# Shaping a minibinder against a CinA domain

The target is a CinA C-terminal domain-containing protein from Actinomycetes: MTAAAEVVAGLKARGETVATAESLTAGLVAVEITTVPGSSAVLRGGLIVYATELKTSLAGVDAALLAAHGAVHPEVARQLAEGARERCGATWGLGLTGVAGPDPQDGVAPGTVHIGLSGPSGSTVRTITVGGDRREVRHAAAATALDLLRDHLKIPIG

The starting binder is a helical miniprotein of 84 residues: GRGKRIAEFLGRLFGSPDEALEAALENARRRFRRARSEEERARTRESVERAASVIRIFMEELGYSEEEIEARVRRLRRRARRAQ

Predicted complex (target, then binder):
């Protein structure tokens, strides 16, 4: 069973929902979720906040944070997740920002991705560094986001 | 430098330091209203201080006097405290 399938099953079992705020992945997390039949019951929607200023205007990321640190930062990912949760009215929010490459962005090496998760009890951030090209970085980021949510749903194994 | 880059970003987003200060206050109000823990309230207080820091730089780049800056920063802090 894929991570997306486990997330959809776990959310359905809990009567919960998820939304996304995606930058580098440009909607790929939401696409992965929608491959699962029945995902319409759990996916509220998402935001594609590719331009830095849209992270503030659409997702509510603190403009001062972006001004001080740029778009690729763990607190930006946390606030993207919070924004997705709040703006879409979901139980959980996923927020992703990072550098797909091949060039670095604002001094941050390609392959660096920050993934935020916001839920009923608070929020957390996971940072990964991915080798490979743009496609590999984007897919690893989406997979990690789904793994992170799955782990917080505490889906029983056996 | 960094100061000019900050001023350019905030200027594009808000147009003026006074508008940036109002946006910072509105952000603080929203976050305090939604806070579910003391940890989240503390992060909001940090966000207010970050806003004070970067908007001071914005005002400095536009030639505001120290008196003008201090008055505006004090007002932001006071209004944000009331929003808690």
């Amino acid at each position: 069973m894929t991570a997306a399938a486990e997330v959809v099953a776990g959310l359905k079992a809990r009567g919960e929902t998820v939304a996304t705020a995606e930058s580098l992945t440009a909607g790929l997390v939401a696409v992965e979720i929608t491959t699962v039949p029945g995902s319409s019951a759990v996916l509220r929607g998402g935001l594609i906040v590719y331009a830095t200023e849209l992270k503030t205007s659409l997702a509510g990321v603190d403009a001062a944070l972006l001004a001080a640190h740029g778009a690729v930062h763990p607190e930006v990912a946390r606030q993207l997740a919070e924004g997705a949760r709040e703006r879409c009215g979901a139980t959980w929010g996923l927020g992703l920002t990072g550098v797909a490459g091949p060039d670095p962005q604002d001094g941050v090496a390609p392959g660096t991705v920050h993934i935020g998760l916001s839920g009923p009890s608070g929020s957390t951030v996971r940072t990964i560094t991915v080798g490979g090209d743009r496609r590999e970085v984007r897919h690893a980021a989406a997979a990690t986001a789904l793994d992170l949510l799955r782990d917080h749903l505490k889906i029983p194994i056996g | 430098g960094r100061g000019k880059r900050i001023a350019e970003f905030l200027g594009r987003l808000f147009g003026s330091p006074d508008e940036a200060l109002e946006a910072a206050l509105e952000n603080a109000r929203r976050r305090f209203r939604r806070a579910r823990s003391e940890e989240e309230r503390a992060r909001t207080r940090e966000s207010v201080e970050r806003a004070a820091s970067v908007i001071r730089i914005f005002m400095e780049e536009l030639g505001y006097s120290e008196e003008e800056i201090e008055a505006r920063v004090r007002r932001l802090r006071r209004r944000a405290r009331r929003a808690q």

The site includes an alanine-rich target helix, Ala63 to His69, the loop before it carrying Asp62, and a charged helix bearing Arg78, Glu82 and Glu86. All structures and binding effects here are computed rather than measured, so they may be mistaken.

Each candidate is made from the incumbent, the best design so far, and compared with it. Edits carry forward only where stated. Residues belong to the binder unless marked as the target's.

## The polar contacts and helix 1

Problem: Ser47, in helix 3, hydrogen-bonds to target Asp62. What does Ser47 to Thr do?

Solution: The edit is predicted to be harmless, with no real gain. Threonine rests against target Asp62 without the hydrogen bond, suggesting that this bond is replaceable.

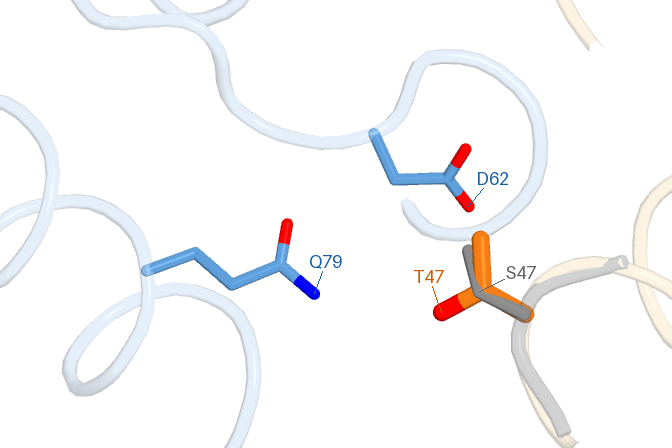
Ser47 to Thr beside target Asp62 and Gln79, with the old side chain gray, the new one orange and target residues blue. Only one of the repeated predictions is pictured each time, with dashes for its possible hydrogen bonds; only those that persist from model to model count as bonds in the text.

Problem: Loop residue Arg36 hydrogen-bonds to the backbone of target Gly119 and Pro120, near the like charge of target Arg85. How does Arg36 to Leu fare?

Solution: Predicted affinity falls sharply, and the binder cannot be placed reliably. Leucine's side chain forms no hydrogen bonds, which probably costs more than relieving the repulsion saves.

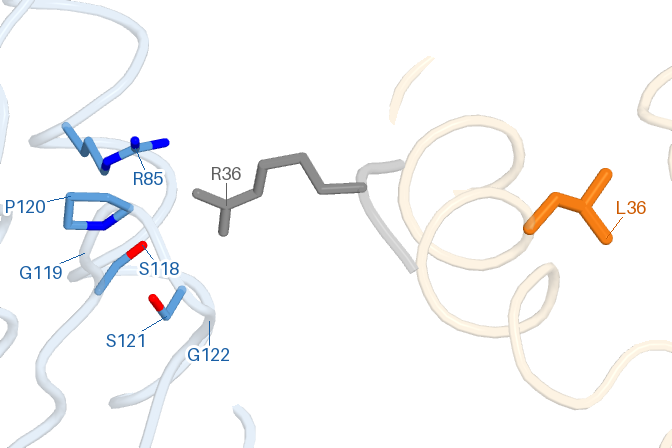
Arg36 to Leu, overlaid on the incumbent's pose, near target Arg85, Gly119 and Pro120.

Problem: Phe14, in helix 1, touches target Ala63. Arg31, in helix 2, hydrogen-bonds to the target's Gly60 backbone and Gln79, and pairs with its Glu82. What follows from Phe14 to Tyr with Arg31 to Glu?

Solution: The pair is predicted to diminish binding. Tyrosine keeps the alanine contact, but Glu31 finds no lasting partner and Arg30 loses its backbone bond to target Gly60. Placing an acid near target acids is the likelier cause, though neither edit is tested alone.

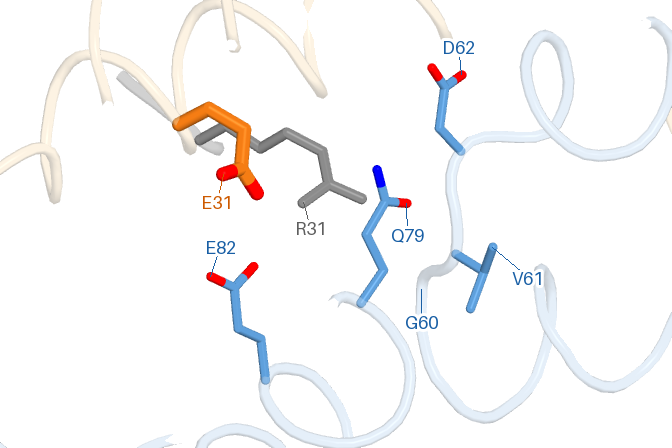
Arg31 to Glu among target Gly60, Asp62, Gln79 and Glu82.

Problem: Phe9, in helix 1, lies against target Thr52, Leu66 and Ala67. Arg43, in helix 3, touches target Arg78 and forms a salt bridge with target Glu82. What about Phe9 to Ile with Arg43 to Glu?

Solution: Predicted affinity decreases greatly, and no dependable binding position emerges. Either the lost ring or the reversed charge could be responsible.

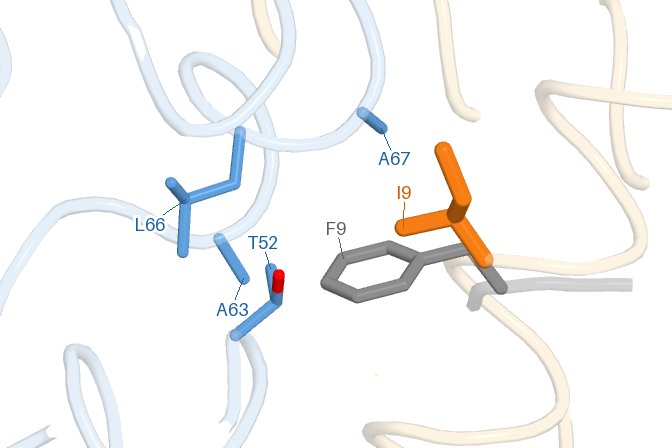
Phe9 to Ile near target Thr52, Ala63, Leu66 and Ala67.

Problem: Ile6, in helix 1, sits on target Ala67. What is the effect of Ile6 to Met?

Solution: It is predicted to be very harmful, leaving the binder's placement uncertain. A flexible methionine may brace this contact less well than branched isoleucine.

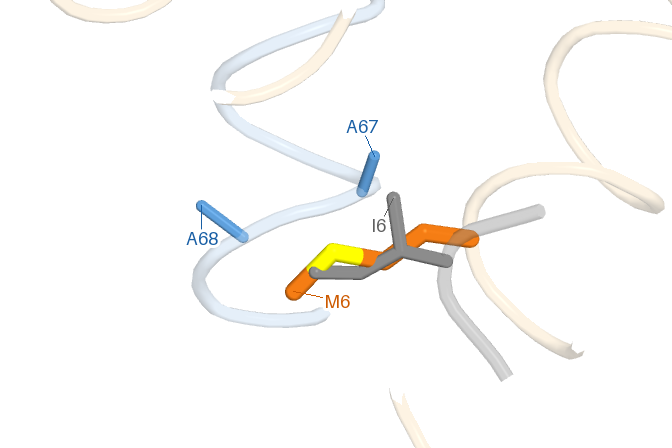
Ile6 to Met beside target Ala67 and Ala68.

Problem: How does Phe9 to Asn fare where the ring covers target Thr52, Leu66 and Ala67?

Solution: Predicted affinity falls steeply. Asparagine reaches only target Ala67, touching it and bonding to its backbone, while Ile6 and Leu13 change partners. The new hydrogen bond apparently cannot replace broad nonpolar coverage.

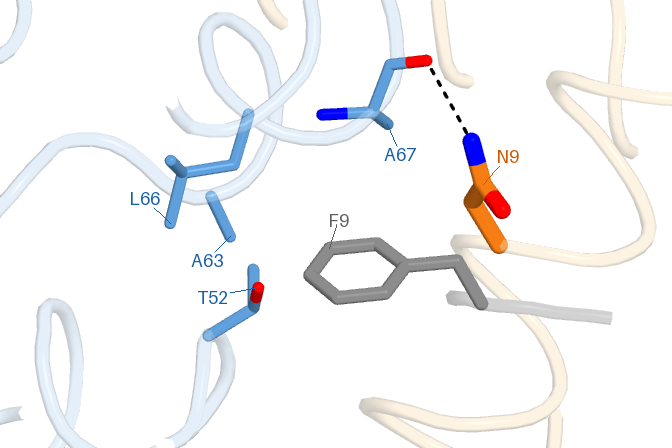
Phe9 to Asn facing target Thr52, Leu66 and Ala67.

Problem: What does Phe9 to Ile do alone on that same patch?

Solution: This edit is predicted to diminish binding severely, and the modelled complex is unreliable. It could therefore account for the earlier paired result without the edit at Arg43. Being nonpolar seems insufficient here, and the ring's size and shape probably matter.

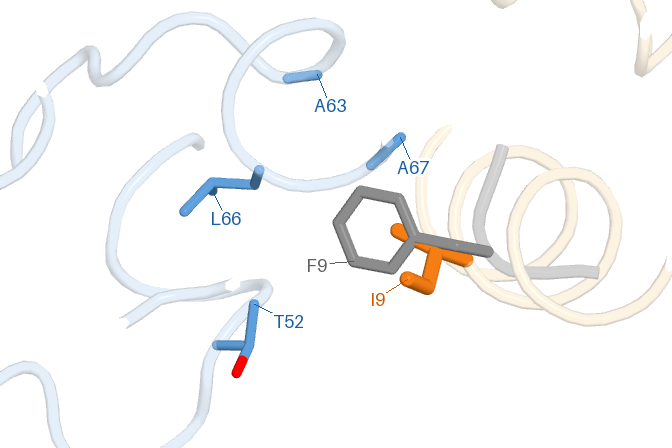
Phe9 to Ile with target Thr52, Ala63, Leu66 and Ala67.

## Around the target's alanine-rich helix

Problem: Arg50, in helix 3, forms a salt bridge with target Asp62 and lies across target Ala64 and Leu65. What comes of Arg50 to Leu?

Solution: Predicted affinity rises, and this candidate becomes the incumbent. Leucine gives up the salt bridge, keeps the nonpolar contacts and adds target Ala68. Arg2 now bonds to that alanine's backbone, and Val54 reaches target Ala67. A compact hydrophobic side chain likely suits this surface better than a long, charged one.

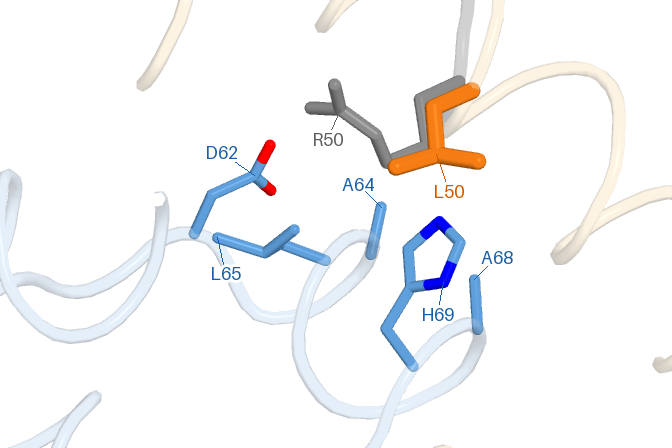
Arg50 to Leu near target Asp62, Ala64, Leu65 and Ala68.

Problem: Leu13, in helix 1, touches target Thr56, and Arg43 lies against target Arg78. How do Leu13 to Ile and Arg43 to Lys fare together?

Solution: They are predicted to be harmful. Ile13 shifts to target Glu53, Lys43 holds no consistent contact, and Arg31 loses its packing with target Gln79 and its salt bridge with target Glu82. Altered shape at either position may disturb the polar network.

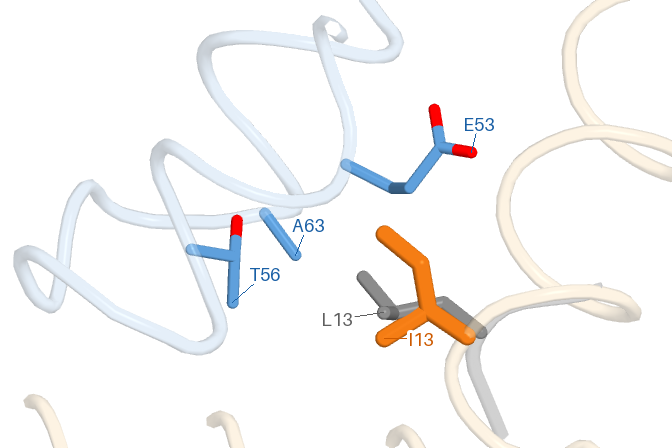
Leu13 to Ile among target Glu53, Thr56 and Ala63.

Problem: Phe14 rests on target Ala63, while binder Arg82, in helix 4, has no regular target partner. What do Phe14 to His and Arg82 to Ala do?

Solution: Together they are predicted to boost binding, and both join Leu50 in the new incumbent. His14 only grazes target Ala63, which Leu13 now contacts. That small rearrangement does not clearly explain the gain, and neither edit can be credited alone.

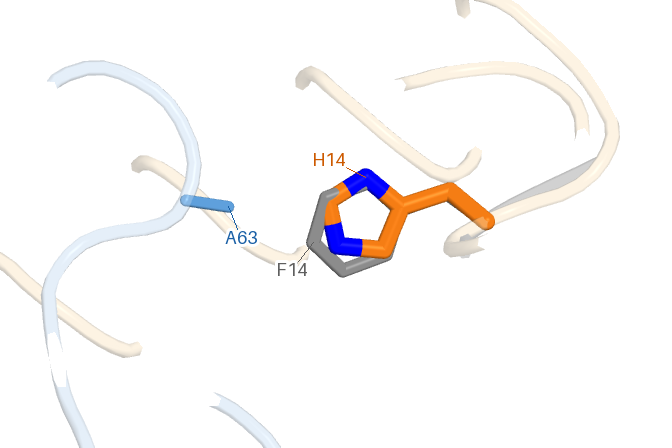
Phe14 to His beside target Ala63.

Problem: Ile6 still sits on target Ala67. How does Ile6 to Met fare in this incumbent?

Solution: Predicted affinity decreases, though less drastically than before. Methionine keeps the contact, so the loss may reflect a looser fit.

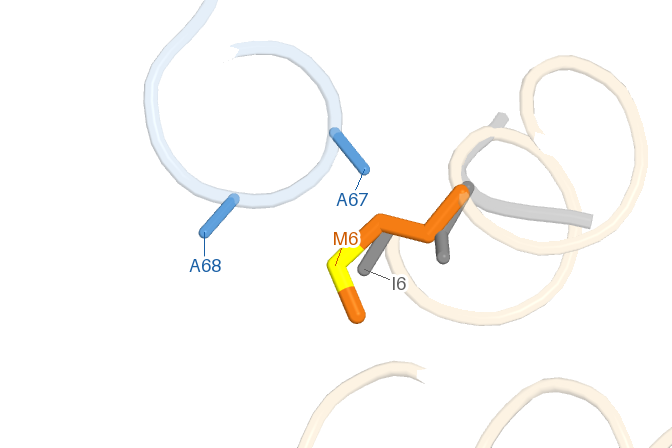
Ile6 to Met next to target Ala67 and Ala68.

Problem: Leu50 covers target Ala64, Leu65 and Ala68. What happens with Leu50 to Pro?

Solution: The edit is predicted to be highly harmful, with no trustworthy arrangement of the complex. Proline lacks the backbone NH a helix relies on, and probably distorts helix 3 while covering less surface.

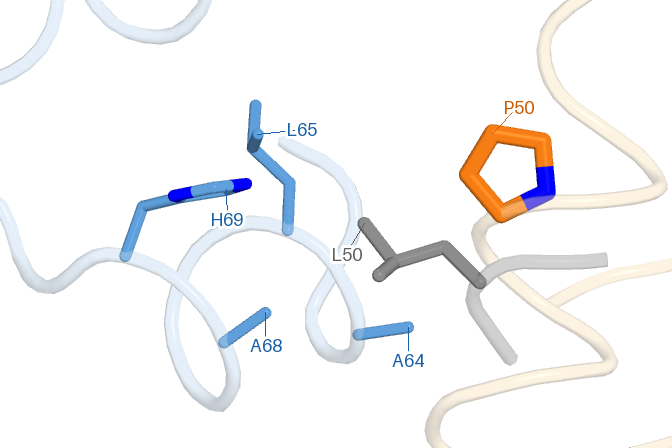
Leu50 to Pro facing target Ala64, Leu65 and Ala68.

## The target's Asp62 loop and adjoining alanines

Problem: Asn27, in helix 2, touches target Asp62. What does Asn27 to Arg bring?

Solution: Predicted affinity falls a long way, and the binder's position becomes doubtful. Although its charge complements the aspartate, arginine may be too bulky for this space.

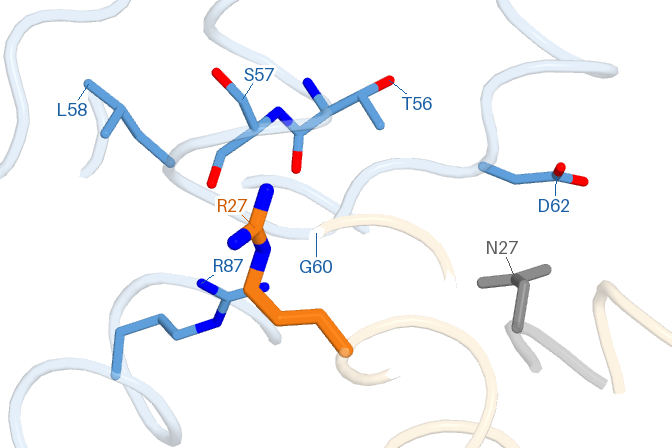
Asn27 to Arg, overlaid on the incumbent's pose, near target Thr56, Gly60, Asp62 and Arg87.

Problem: Arg2, early in helix 1, hydrogen-bonds to the backbone of target Ala68. How does Arg2 to Glu compare?

Solution: Predicted affinity is essentially unchanged, so the incumbent stays. Glutamate makes no persistent target contact, which suggests that the arginine's bond contributes little.

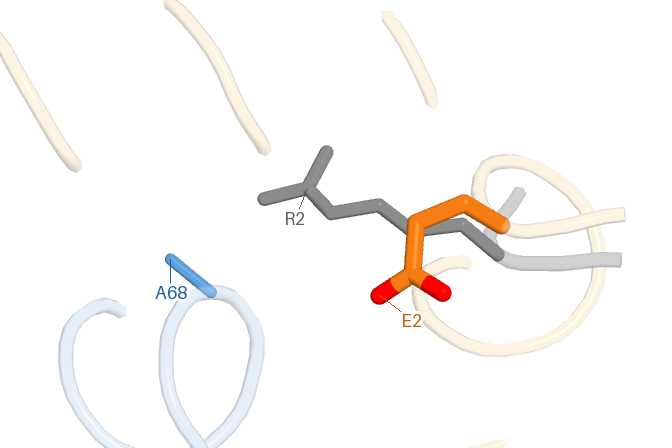
Arg2 to Glu beside target Ala68.

Problem: What does Ile6 to Pro do at the contact with target Ala67?

Solution: It is predicted to diminish binding. Proline keeps that contact and Phe9 gains target Ala63, but Arg2 loses its backbone bond. Since that bond seems dispensable, a poorer fit or strain in helix 1 is the likelier explanation.

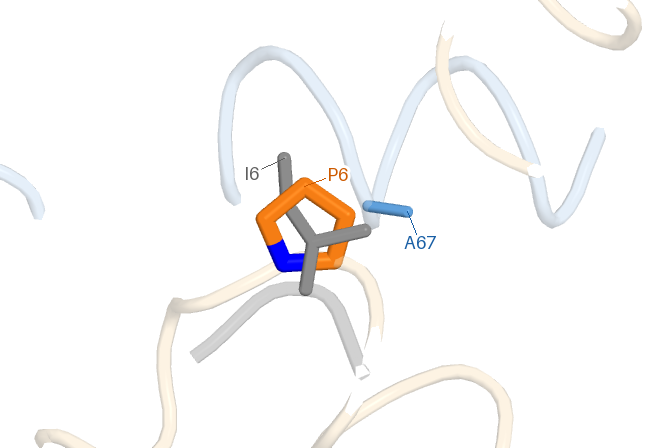
Ile6 to Pro beside target Ala67.

Problem: Arg31 links the target's Gly60 backbone, Gln79 and Glu82. What results from Arg31 to Ile?

Solution: Predicted affinity decreases sharply, and the binder has no convincing placement. Isoleucine offers neither hydrogen bonds nor charge. Together with the earlier glutamate candidate, this points to a need for arginine's long, positive side chain.

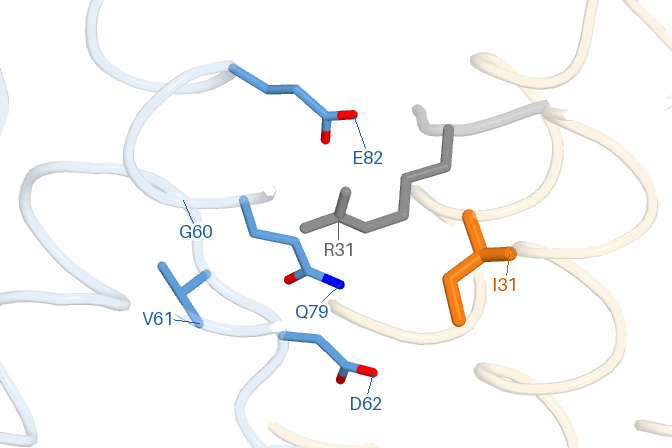
Arg31 to Ile, overlaid on the incumbent's pose, near target Gly60, Gln79 and Glu82.

Problem: With leucine lying on target Ala64, Leu65 and Ala68, how does Leu50 to Phe fare?

Solution: The edit is predicted to be harmful. The ring touches the same residues, but Ser47 loses its bond to target Asp62 and Arg36 its bond to target Pro120. The extra bulk may tilt the binder.

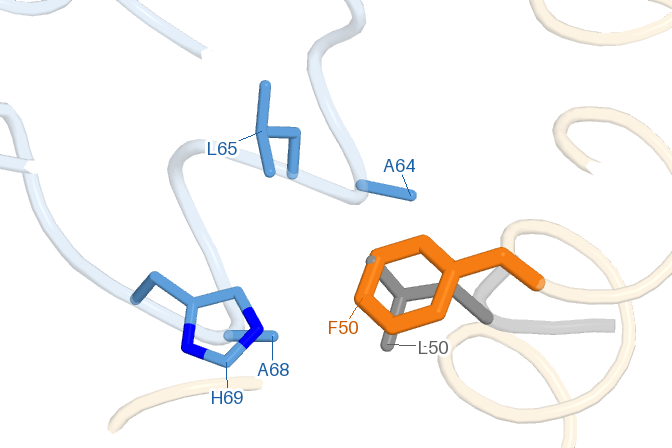
Leu50 to Phe against target Ala64, Leu65 and Ala68.

## The whole interface

The best design carries Arg50 to Leu, Phe14 to His and Arg82 to Ala. Its interface is confidently modelled, and its predicted binding is far better than the start's.

Its sequence is: GRGKRIAEFLGRLHGSPDEALEAALENARRRFRRARSEEERARTRESVELAASVIRIFMEELGYSEEEIEARVRRLRRRARAAQ

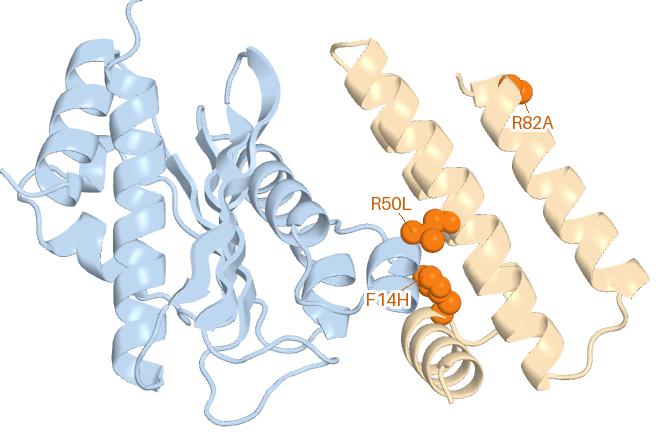
The final complex, with the target pale blue, the binder pale orange and side chains that differ from the start as orange spheres.

The predictions favor closely fitted nonpolar side chains over the target's alanine-rich helix: branched Ile6, aromatic Phe9 and medium-sized Leu50, with Leu10, Leu13 and Val54 alongside. On the polar side, they favor Arg31 facing target Gln79 and Glu82, Arg36 bonding to the target's backbone at Gly119 and Pro120, and the modestly sized Asn27. Arg30 and Arg34 pair with target Glu86, though neither is tested by an edit. His14 and Ala82 are supported only as a pair, while positions 2 and 47 tolerate the edits tried.

The same predictions argue against proline at helical positions 6 and 50, methionine at 6, losing the ring at 9, arginine at 27, phenylalanine at 50, and trading Arg31 or Arg36 for a nonpolar side chain.